# A nanobody against a Bacteroidota RNA-binding protein

This site on a Bacteroidota RNA-binding protein poses a problem of mixed chemistry. Its largely helical surface sets methionine, leucine and other nonpolar side chains among acidic and basic ones, so a binder must cover the greasy parts without stranding a charge. All structures and changes in binding here are computed, not measured.

Target: MLNFIRVRRSNEQDIGEVLKDFFKAFKIDGKVNEIRIKEVWEEVMGKTMARYTSDVRLHNGQLKVFINSAPLKHELTYNKDVIIQRINEAFGEEIVNKLIIH

Starting nanobody: QVQLVESGGGLVQAGGSLRLSCAASERTSRINIMGWFRQAPGKEREFVAAINTGVDRTDYADSVKGRFTISRDNNKNTISLQMNSLKPEDTAVYYCAAREGGIIIPLAPMYDHWGQGTQVTVSS

Numbering is sequential along each chain, with no antibody scheme. Every replacement is in the binder, whose CDR3 spans roughly positions 99 to 112. Each round is compared with the reference, the best design so far, which changes only where stated.

## CDR3 and its neighboring loops

Round 1 makes N32->Y/R99->F. N32 in CDR1 has no steady target contact, while R99 hydrogen-bonds to the backbone of target M45. With these replacements, the binder likely ranks far below the reference. No reliable pose emerges. Phenylalanine cannot supply arginine's hydrogen bond, a plausible cost, though Y32 may contribute.

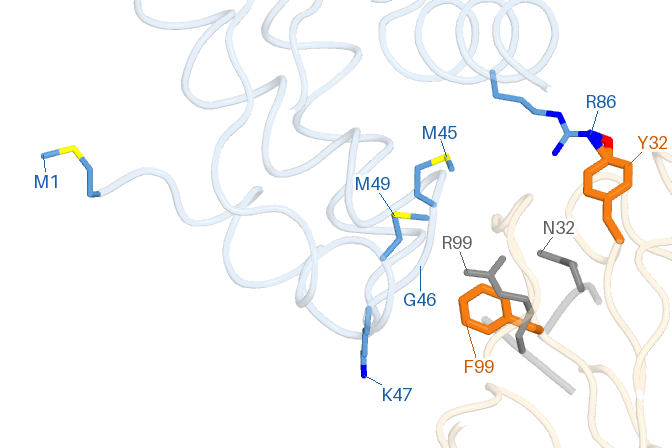
N32->Y/R99->F near target M45, G46 and K47, with old side chains gray, new ones orange and target residues blue. These views use one predicted model apiece and draw its polar contacts as dashes; the description keeps to bonds found in a majority of the models.

Round 2 makes E100->I/P106->L. E100 grazes target M45, G46 and K47, and P106 rests against target E75. Edited this way, the binder is predicted to bind much less strongly. I100 no longer reaches K47, L106 keeps the E75 contact and adds a backbone hydrogen bond, and binder R57 moves away from target R86. Removing an acid near a lysine may hurt, as may losing proline's rigidity.

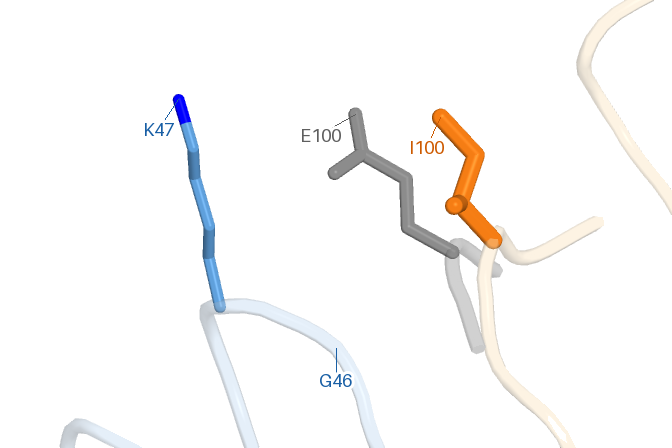
E100->I beside target G46 and K47.

Round 3 makes R57->K/E100->D. R57 in CDR2 sits near the like charge of target R86, and E100 lightly touches target residues 45 to 47. This variant is expected to bind about the same. K57 brushes target V82, and D100 keeps glutamate's light contacts. Both charges are preserved, which probably explains the tolerance.

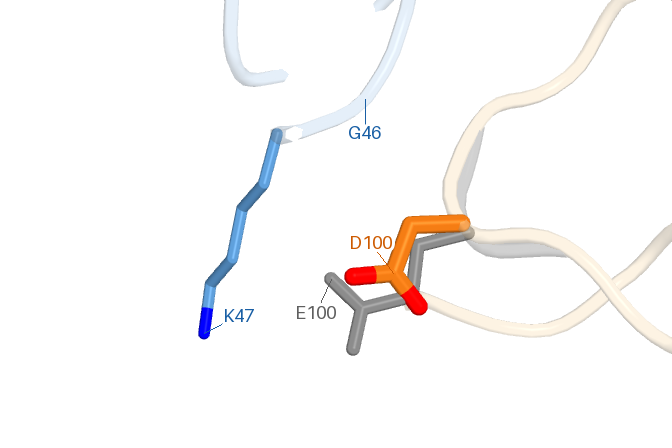
E100->D beside target G46 and K47.

Round 4 makes N32->V/M110->S. N32 makes no lasting contact, whereas M110 lies against target T48, M49, Y52 and L72. The probable effect is a large impairment. S110 only grazes M49, V32 stays off the target, and the pose shifts, bringing binder I103 against target V44 and R86. Serine seems too small and polar to cover methionine's patch, although V32 is not tested separately.

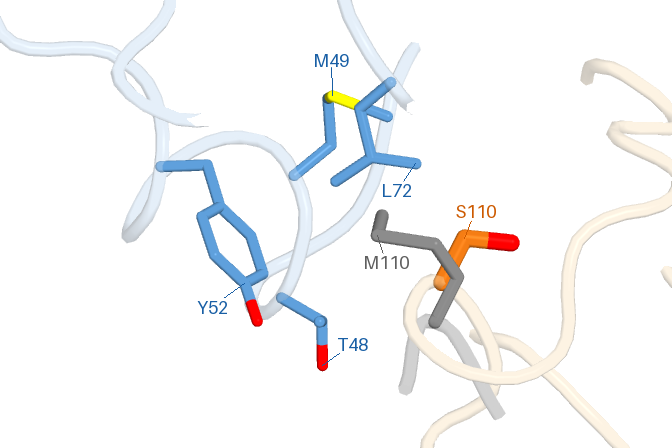
M110->S among target T48, M49, Y52 and L72.

## The rim and the target's 69 to 79 stretch

Round 5 makes R30->S/N52->L. Binder R30 in CDR1 just reaches target K47, and binder N52 in CDR2 just reaches target R86. The pair has a neutral influence on predicted binding. Neither new residue holds a steady contact, suggesting that the old ones contribute little.

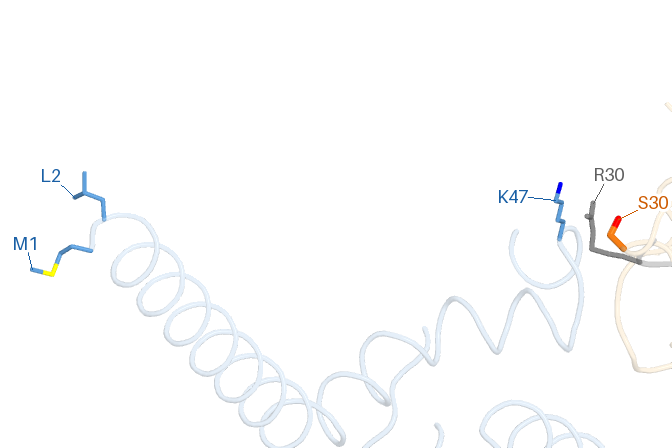
R30->S near target M1, L2 and K47.

Round 6 makes I104->Y/L107->Y. I104 skims target N79, and L107 nestles against target P71, L72 and E75. Predicted binding goes down sharply. Y104 still skims N79, while Y107 keeps P71 and L72, loses E75 and hydrogen-bonds to target S69. The rings may fit less well than the branched side chains, and the extra hydrogen bond does not rescue the pair.

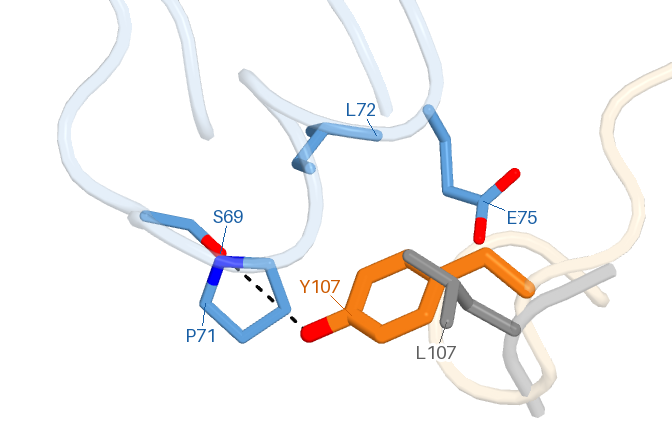
L107->Y among target S69, P71, L72 and E75.

## The base of CDR3 and target residues 44 to 47

Round 7 makes I33->V/R99->N. I33 in CDR1 has no steady contact, and R99 bonds to the target M45 backbone. The variant likely ranks below the reference. Neither new residue engages the target. Elsewhere, binder I105 gains contact with target E75, and binder R57 leaves target R86. Asparagine can donate a hydrogen bond but is probably too short to replace this one.

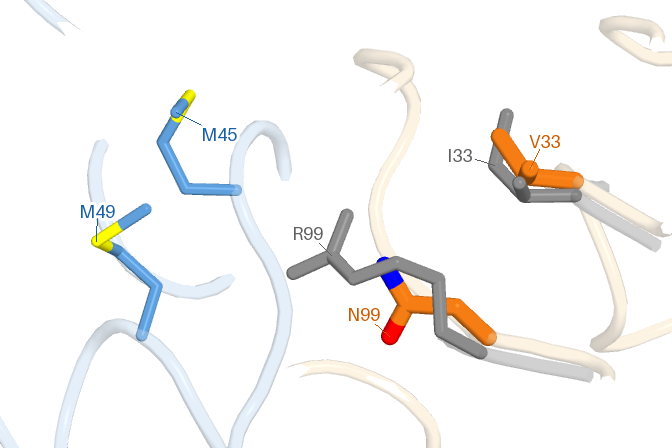
I33->V/R99->N near target M45 and M49.

Round 8 makes E100->Y/P106->N, at the residues that graze target 45 to 47 and press on target E75, respectively. So edited, the binder is expected to bind far less strongly. The model finds no dependable pose, leaving no contacts to interpret. As in round 2, both the acid and the proline are gone, and either loss could matter.

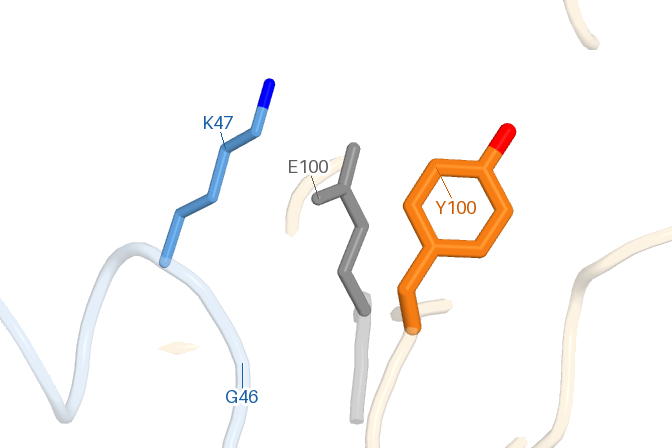
E100->Y beside target G46 and K47.

Round 9 makes N32->M/G101->E. N32 has no regular target partner, and G101 lightly touches target V44, M45 and G46. This variant is predicted to bind much worse. Its placement is uncertain. Glutamate may crowd a spot suited to glycine, or distort the loop. However, all three pairs that change N32 fare badly, so that residue could have a structural role of its own.

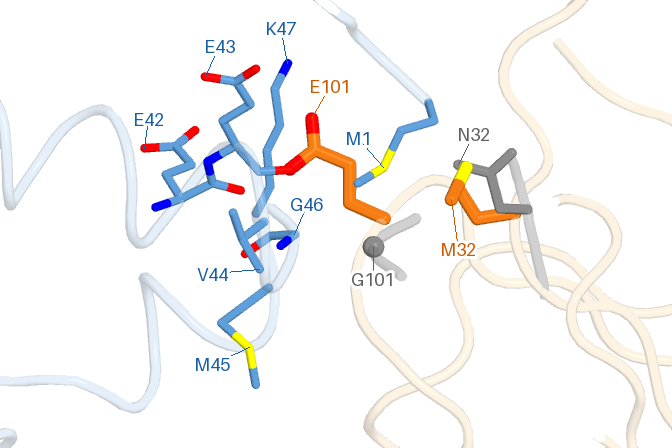
N32->M/G101->E laid onto the reference pose, near target E42 through K47.

## Both flanks of the site, from target T48 to R86

Round 10 makes R57->W/I105->L. R57 faces the positive charge of target R86, and I105 leans on target L72. The probable result is a wash. W57 lies against target V82, while L105 trades L72 for glancing contacts with target M49, E75 and N79. Binder G102 loses its hydrogen bond to R86, and binder I103 loses V82. Relief from repulsion may offset these losses.

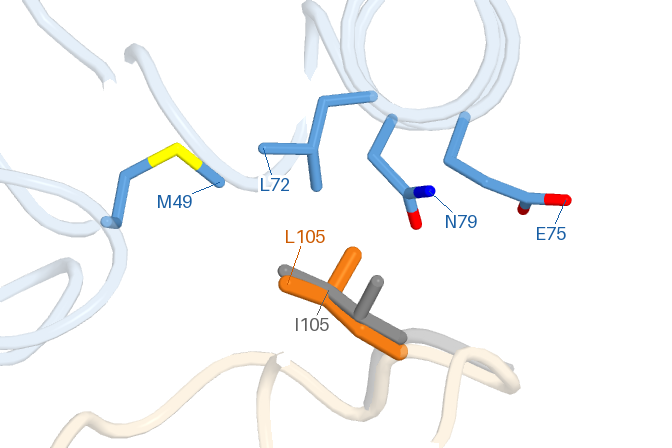
I105->L among target M49, L72, E75 and N79.

Round 11 makes S29->D/D112->I. S29 in CDR1 has no steady contact, and D112 hydrogen-bonds to target T48. The pair disfavors binding in the prediction. D29 remains off the target, I112 merely brushes T48, and the pose shifts. The likeliest cause is that isoleucine has no polar group to accept threonine's hydrogen bond.

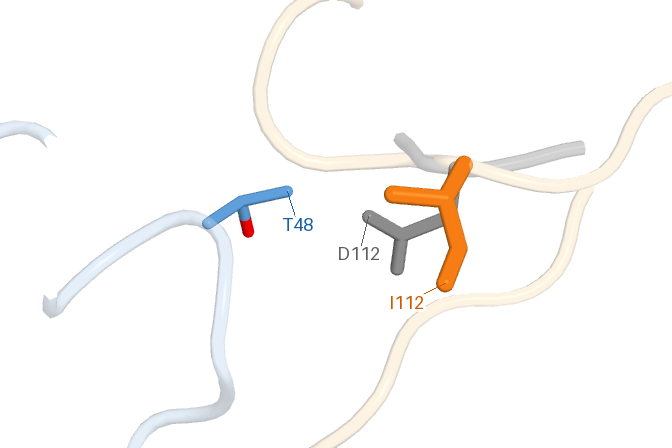
D112->I beside target T48.

Round 12 makes G102->T/P109->E. The G102 backbone hydrogen-bonds to the backbone of target V44 and to target R86, while P109 grazes target T48 and Y52. Predicted binding goes up, and this variant becomes the reference. T102 keeps the backbone pairing with V44 and adds a side-chain hydrogen bond to that backbone, though the R86 bond is absent in this model. E109 touches as lightly as proline does. The threonine hydroxyl is the more visible explanation, but neither replacement is isolated.

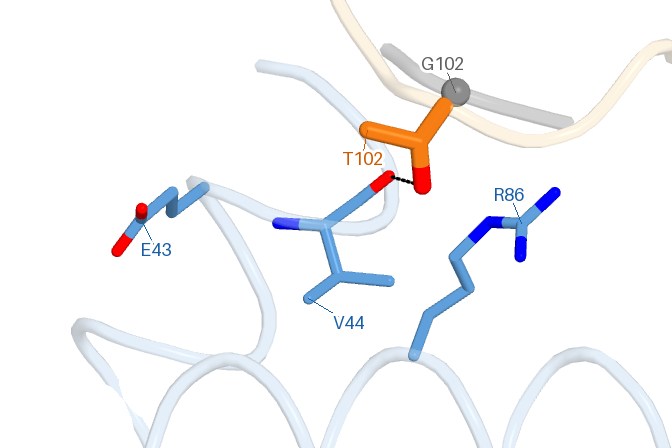
G102->T near target E43, V44 and R86.

## CDR2 and the return strand of CDR3

Round 13 makes M110->W/D112->L. M110 covers target T48, M49, Y52 and L72, and D112 bonds to T48. The variant likely ranks far below the reference, which carries T102 and E109. No convincing pose is found. Tryptophan may be too bulky for the patch, and leucine, like isoleucine, cannot make the side-chain hydrogen bond.

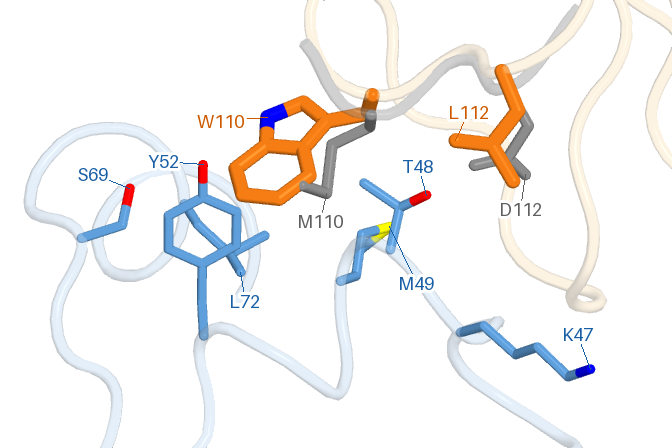
M110->W/D112->L near target K47, T48, M49, Y52 and L72.

Round 14 makes V55->D/D112->E. V55 in CDR2 brushes target R86, and D112 hydrogen-bonds to target T48. With this pair, the binder is expected to bind more strongly, and it becomes the new reference. D55 forms a salt bridge with R86. E112 keeps the T48 bond and also lies against target K47, while binder I105 loses a contact with target M49. Both acids sit by basic residues, so either or both may help.

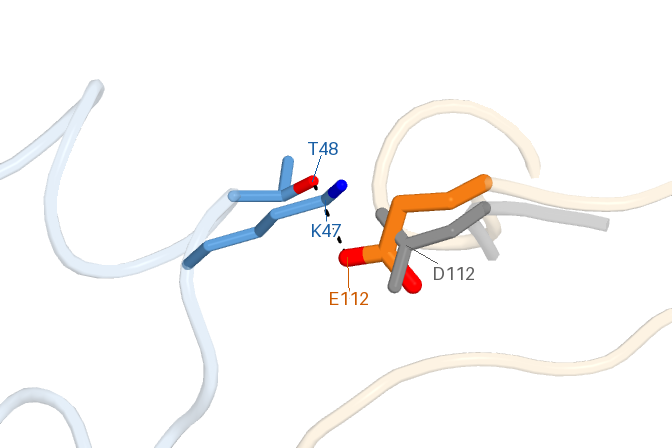
D112->E beside target K47 and T48.

Round 15 makes E100->L/L107->D. In the current reference, E100 rests on target K47, and L107 on target P71, L72 and E75. This variant is predicted to bind far worse. L100 still contacts K47 but offers no opposite charge, and D107 gives up leucine's packing to put an acid near E75. Binder E109 and E112 gain hydrogen bonds to target Y52 and the T48 backbone, while E112 loses K47. Charge mismatch and lost nonpolar contact probably outweigh the new bonds.

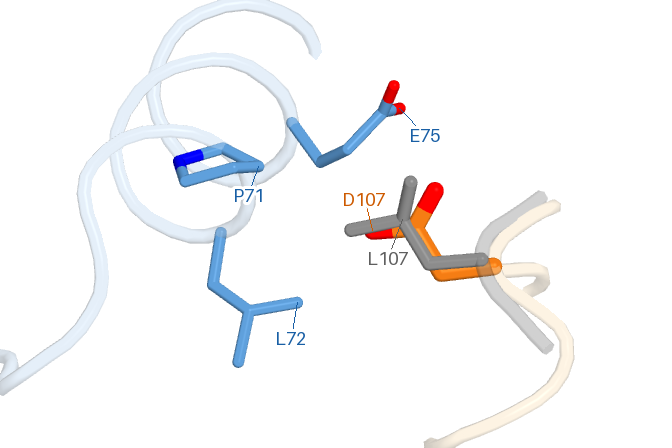
L107->D near target P71, L72 and E75.

Round 16 makes E100->D/P106->Y, where E100 contacts target K47 and P106 contacts target E75. The probable effect is little or no change. D100 lies against target G46 and K47 and bonds to the K47 backbone. Y106 keeps the E75 contact and adds a backbone hydrogen bond, while binder L107 loses E75. Proline thus appears dispensable, which points toward the missing acid at 100 in rounds 2 and 8.

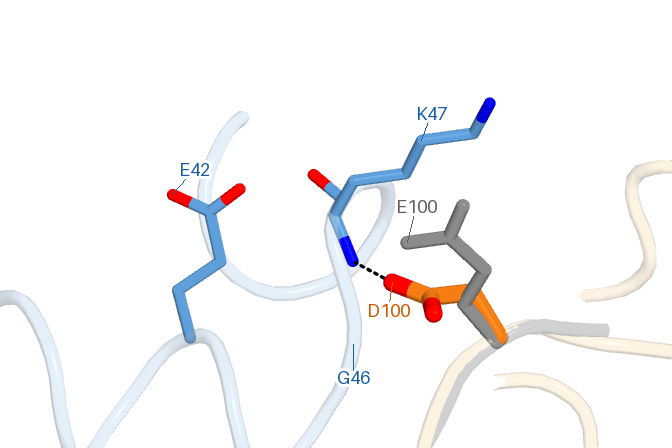
E100->D near target E42, G46 and K47.

## What the target wants

The best design comes from round 14 and carries V55->D/G102->T/P109->E/D112->E. It is predicted to bind far better than the starting nanobody, with a confidently modelled interface in which T102 hydrogen-bonds to both target V44 and R86.

Final sequence: QVQLVESGGGLVQAGGSLRLSCAASERTSRINIMGWFRQAPGKEREFVAAINTGDDRTDYADSVKGRFTISRDNNKNTISLQMNSLKPEDTAVYYCAAREGTIIIPLAEMYEHWGQGTQVTVSS

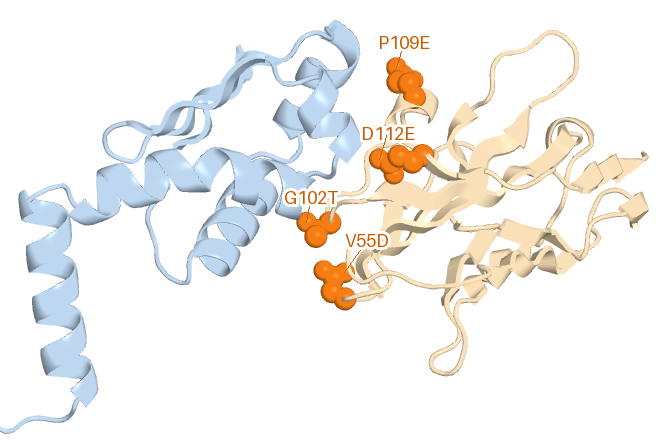
The final complex, with the target pale blue, the binder pale orange and side chains that differ from the start as orange spheres.

The predictions favor a nonpolar CDR3 core of moderately sized side chains. Binder I103, never varied, covers target M45, N79, V82 and I83. Binder I105 and L107 meet the surface around target L72, and M110 spans target T48, M49, Y52 and L72.

Around that core, they favor well-placed polar groups: arginine at binder 99 for the target M45 backbone, threonine at 102 for the V44 backbone, and acids at 55 for R86, at 100 for K47 and at 112 for T48 and K47. Binder positions 30, 52, 57 and 106 show some latitude, and 105 accepts leucine.

The changes to avoid are nonpolar or aromatic residues at binder 100, nonpolar ones at 112, aspartate or tyrosine at 107, serine or tryptophan at 110, and loss of R99. Binder N32, G101 and I104 are also safest left alone. Every round changes two positions, so each of these single-residue preferences remains an inference.